# Tuning a nanobody against a DUF4160 protein

The target is a bacterial protein containing a DUF4160 domain. The site in question spans several strands and neighboring loops.

Target sequence: MPTILKKGGYRFLFYSNEGFEPCHIHVIGQGGEAKFWIPSCQLVWSYNLNANQLKQILGIIKGNKQFFKEKWDEYFHRRTN

Starting nanobody: QVQLQESGGGLVQPGGSLRLSCAASGSSSGNYEIGWYRQAPGKQREPVAISYTEYTNTYAEPVKGRFTISRDNAQNKVYLQMNSLKPEDTAVYYCWLRRFFGGPGSWGQGTQVTVSS

The predicted pose of the binder on its target:
Amino acid sequence: MPTILKKGGYRFLFYSNEGFEPCHIHVIGQGGEAKFWIPSCQLVWSYNLNANQLKQILGIIKGNKQFFKEKWDEYFHRRTN
Amino acid sequence: QVQLQESGGGLVQPGGSLRLSCAASGSSSGNYEIGWYRQAPGKQREPVAISYTEYTNTYAEPVKGRFTISRDNAQNKVYLQMNSLKPEDTAVYYCWLRRFFGGPGSWGQGTQVTVSS
């Protein structure tokens, strides 16, 4: 639930109950949502986002993937073991 | 307002198999993540298997190769096929569903799985 980054009209966040899942990031904005694996930046799913919006989101994620990984490890620290 | 109902639990010998079902109702949308968590006595609830899409799933390391999650989107059901069961798999198994657009998701009531000789 904490917002990890705001950029490009999007919020990038984790949900609190995502346990042992592989590292990922949720993106919310422009009336849509998407989920991407980190660090691969592979799209898991999207809802109500067009191709141009997803391209913009992917660019932001690629530029910030190490930051997201570090925040994931900090937030879920039992996954770094 | 999704309601989840688990079934298929029971007592089984080591090496045996069970198939758990989870029926989701109260919504017509198929845009959700759904999966199975388990909780053994005195332990925290832990993820077992999660279906993100009909093609993308993850498994907890102790169950890889033994458990298979599958979806039936036409019936709004998810299944967990559990093979080669071990005493360590003994737990209450909970169905969990999260719709797109976030939120904490919904939990089922749980079904007991007991693996004992």

Structures and changes in binding here are all computed, not measured. Each step mutates the baseline, the best design so far, which begins as a nanobody with no reliable pose. Numbering runs sequentially along each chain, without an antibody scheme.

## Step 1: E33W/R98I/P104N

Is E33W/R98I/P104N predicted to bind more strongly? No, more weakly. It removes charges from CDR1 and CDR3 and a proline from CDR3. Neither design docks convincingly, so contacts cannot explain the drop.

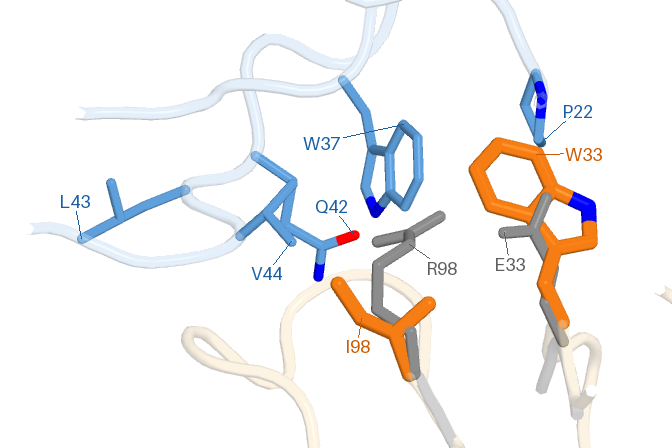
E33W and R98I near target P22, W37 and V44, with the old binder overlaid on the new pose; old side chains are gray, new ones orange and target residues blue. These views use one predicted model apiece and draw its polar contacts as dashes; the description keeps to bonds found in a majority of the models.

## Step 2: G102D

Which way does predicted affinity move with G102D? It stays about level. The new CDR3 aspartate only grazes target E33, and we keep the starting design.

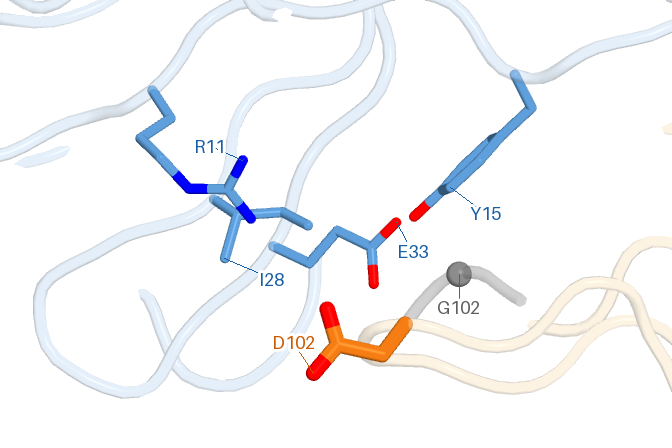
G102D with target R11, Y15, I28 and E33.

## Step 3: S28I/N57S

What is S28I/N57S expected to do to binding? Enhance it greatly, and this becomes the baseline. Neither I28 in CDR1 nor S57 in CDR2 holds a steady target contact, so the effect may be indirect, perhaps through loop shape.

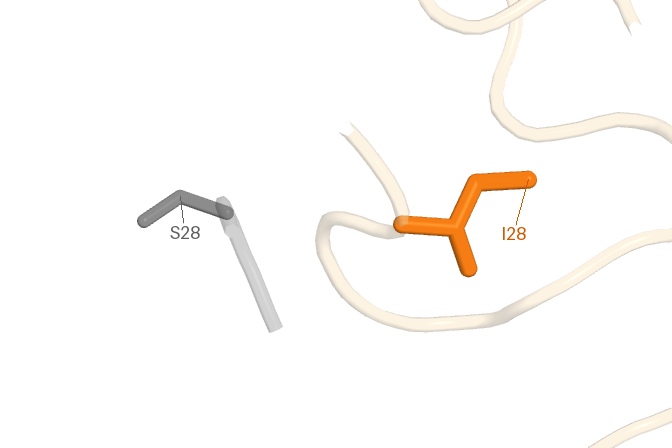
S28I, with the old binder overlaid on the new pose and no target residue near enough to draw.

## Step 4: N31G/F100R

Would N31G/F100R bind more weakly or more strongly? More weakly, the prediction says. Binder position 31 loses a hydrogen bond to the backbone of target S46. In CDR3, F100 packs against target W45 and Y47, while arginine keeps only Y47. Either loss could matter.

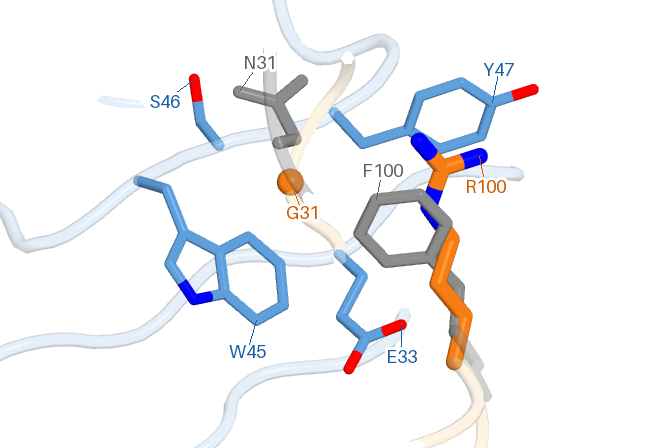
F100R and N31G with target W45, S46 and Y47.

## Step 5: Y52L/T56I/T58V

Is Y52L/T56I/T58V predicted to bind more strongly? Yes, and all three CDR2 mutations carry forward. L52 gives up tyrosine's hydrogen bond and packing with target E21 but stays against W37 and V44. I56 only brushes those two, and V58 lies against target F20 and E21 where threonine met F20 and P22.

Elsewhere, binder Y37 gains a hydrogen bond to target N17, and binder T53 and R98 settle against W45 and Y15, respectively. Nonpolar side chains plausibly suit this largely hydrophobic patch, though no single mutation can take the credit.

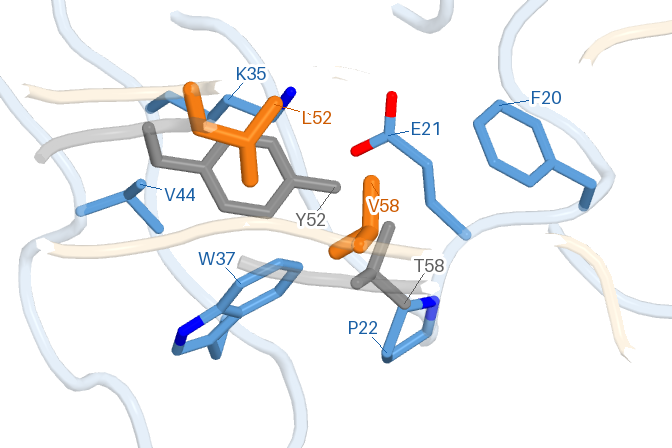
Y52L and T58V with target F20, E21, P22, W37 and V44.

## Step 6: R98G

Where does R98G send predicted affinity? Sharply down. The CDR3 arginine rests against target Y15, and with glycine there is no dependable pose. The long, charged side chain probably helps seat the loop, and glycine may also loosen it.

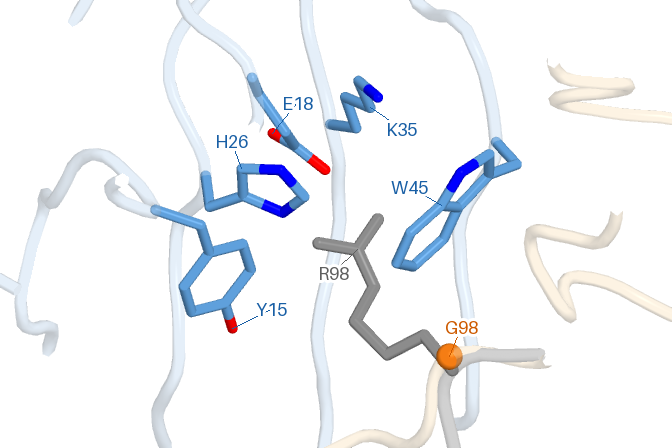
R98G overlaid on the earlier pose, with target Y15, E18, K35 and W45.

## Step 7: N31G/L52D/F101G

What effect should we expect from N31G/L52D/F101G? Diminished binding. Binder G31 loses asparagine's contact with target Y47. D52 trades packing on W37 and V44 for a salt bridge to target K35, but sits near the like charges of E18 and E21. G101 keeps its backbone hydrogen bond to target E33 while losing the ring that covered target G31, G32, E33 and Y47. The salt bridge seems too little compensation.

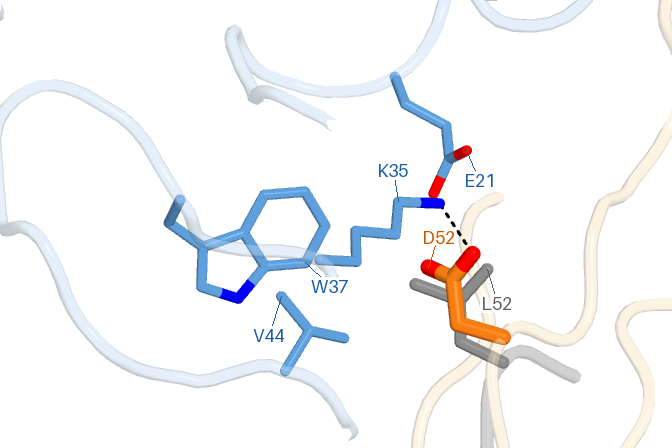
L52D with target E21, K35, W37 and V44.

## Step 8: N31G

Would N31G alone weaken or strengthen binding? It is predicted to strengthen it, giving a new baseline. Glycine leaves target Y47 and just brushes W45, while binder T53 gains packing on target V44 and F100 on target E33. Removing the side chain may let neighboring loops settle closer. This suggests that the accompanying mutations caused the losses in steps 4 and 7.

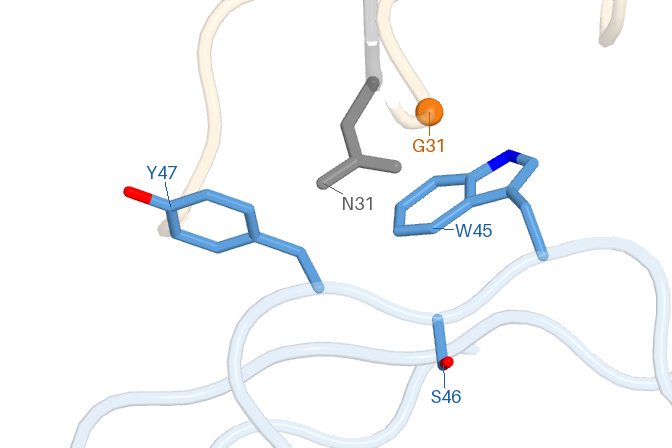
N31G with target W45, S46 and Y47.

## Step 9: L52F/F101Y

Does L52F/F101Y bind more strongly in the model? No, far more weakly. F52 adds target E21 to leucine's contacts, but Y101 loses phenylalanine's contact with target I28. The packing that T53 and F100 just gained also disappears. The extra bulk or the polar hydroxyl may disturb a snug fit.

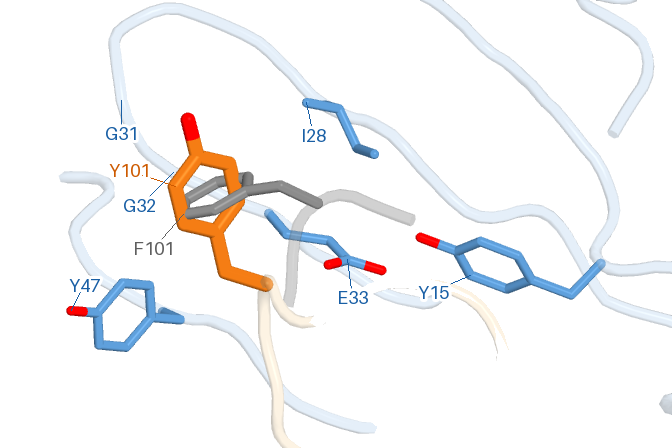
F101Y with target I28, G31, G32, E33 and Y47.

## Step 10: V58N/F101W

How does predicted affinity move with V58N/F101W? Steeply downward, and the pose shifts. N58 leaves target F20 and E21 and merely skims V44 and W45. W101 still reaches target I28, G31 and G32, but loses Y47 and E33, including the backbone hydrogen bond. Both a polar residue at 58 and an oversized ring at 101 are plausible causes.

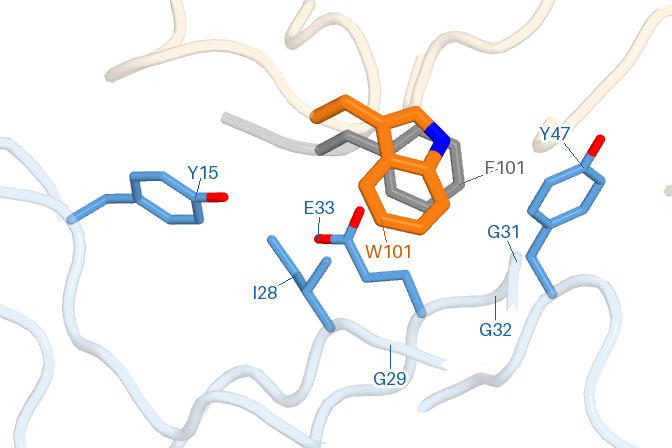
F101W with target I28, G31, G32, E33 and Y47.

## Step 11: G31K/F100A

What is the expected effect of G31K/F100A? Weaker binding. Binder K31 reaches target Y47, but A100 gives up the ring's packing on W45 and Y47 and hardly meets target E33. Losing that aromatic contact likely costs something, as may restoring a side chain at 31.

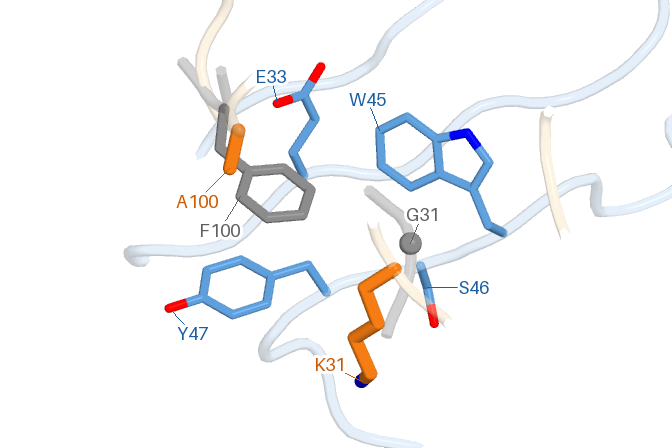
F100A and G31K with target E33, W45 and Y47.

## Step 12: E33Y/Y59R/R98N

Would E33Y/Y59R/R98N bind more weakly or more strongly? Far more weakly by prediction, with no trustworthy pose. In the baseline, binder E33 forms a salt bridge with target K35 and a hydrogen bond with W45. Binder R98 now pairs with the target's own E33 and lies against W45. Removing both charge pairs probably matters more than changing Y59 in CDR2, which only grazes target F20.

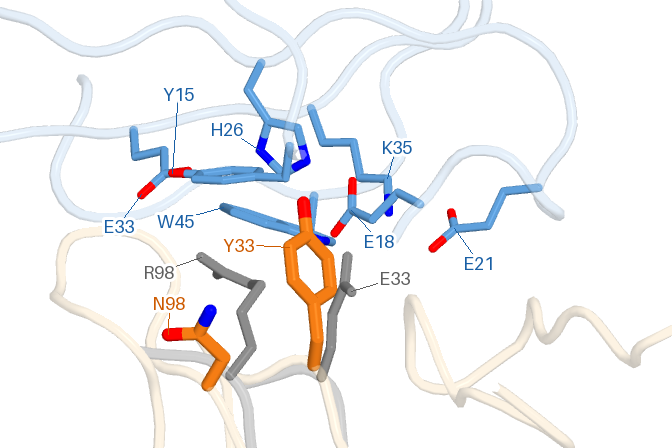
E33Y and R98N overlaid on the earlier pose, with target E33, K35 and W45.

## Step 13: V58I

Is V58I predicted to tighten binding? No, it weakens it. Both side chains sit against target F20 and E21, so the contacts offer no explanation. There may simply be little room for another carbon.

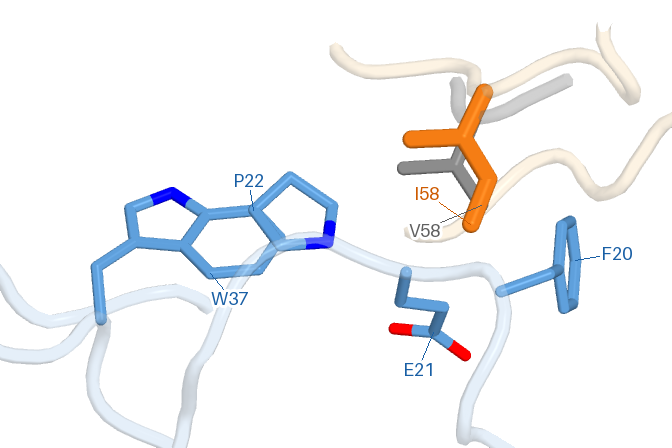
V58I with target F20, E21, P22 and W37.

## Step 14: T53L

Which direction does predicted affinity take with T53L? Far downward, and the binder no longer docks reliably. This CDR2 threonine nestles against target V44 and W45. Leucine is more hydrophobic, but may be too long or the wrong shape for that space.

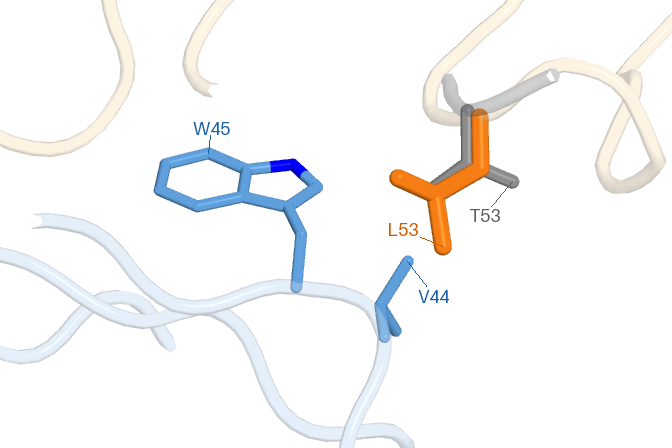
T53L overlaid on the earlier pose, with target V44 and W45.

## Step 15: I50V/R98N

What should I50V/R98N do to binding? It is expected to diminish it greatly, again leaving no reliable pose. The pair shortens I50, a CDR2 contact with target F20, and removes the arginine that pairs with target E33. Step 6 makes R98 the likelier cause, though I50V is never tested alone.

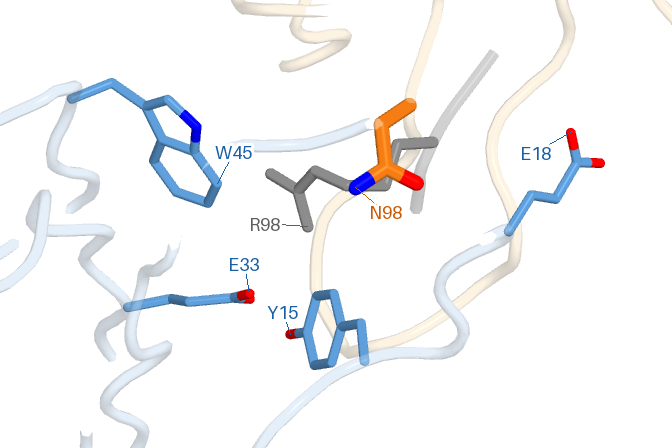
R98N with target Y15, E18, E33 and W45.

## Step 16: E33I/F100M

Would E33I/F100M be the weaker or the stronger binder? Much the weaker, according to the model. Binder I33 still meets target W45 and removes a negative charge near E18 and E21, but forfeits the K35 salt bridge and W45 hydrogen bond. M100 keeps phenylalanine's partners. The pose shifts, and binder P47 and I50 come off target F20. The lost polar bonds look responsible, but methionine may contribute.

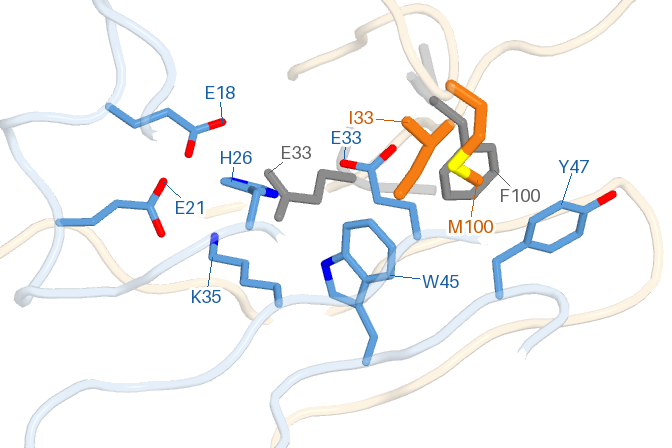
F100M and E33I with target E18, E21, K35, W45 and Y47.

## What this target wants

The best design comes from step 8 and carries S28I/N31G/Y52L/T56I/N57S/T58V. Its interface is modelled with confidence, and its predicted binding is far stronger than the start's.

Final nanobody: QVQLQESGGGLVQPGGSLRLSCAASGSISGGYEIGWYRQAPGKQREPVAISLTEYISVYAEPVKGRFTISRDNAQNKVYLQMNSLKPEDTAVYYCWLRRFFGGPGSWGQGTQVTVSS

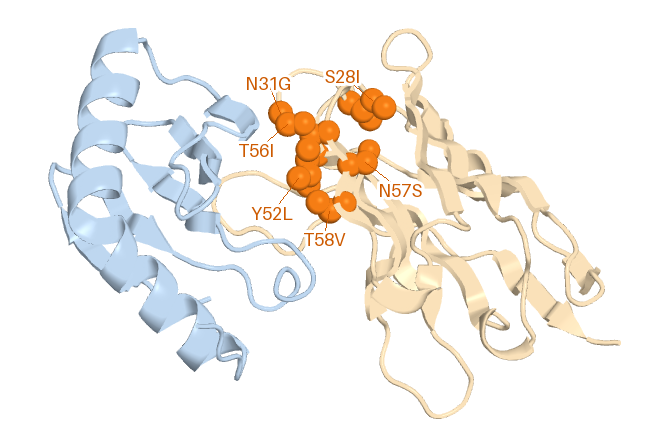
The final complex, with the target pale blue, the binder pale orange and side chains that differ from the start as orange spheres.

The predictions favor two complementary charges: binder E33 facing target K35, and binder R98 facing target E33, both also resting on target W45. Beside them, they favor phenylalanines in CDR3, with F100 on target W45 and Y47, and F101 across target I28, G31, G32 and Y47.

In CDR2, they favor modest, mostly nonpolar side chains: L52 on target W37 and V44, T53 on V44 and W45, and I50 and V58 on F20. Framework P47 also covers F20. Hydrogen bonds complete the interface, from binder Y37 to target N17 and from the backbones of F101 and G102 to target E33 and Y15. Glycine is preferred at binder position 31, and the I28/S57 pair is worth keeping despite its lack of steady contacts.

The clearest things to avoid are stripping R98 and enlarging T53 or V58. Replacing binder E33, L52, F100 or F101 in the final design also looks risky, although that evidence comes only from combined mutations.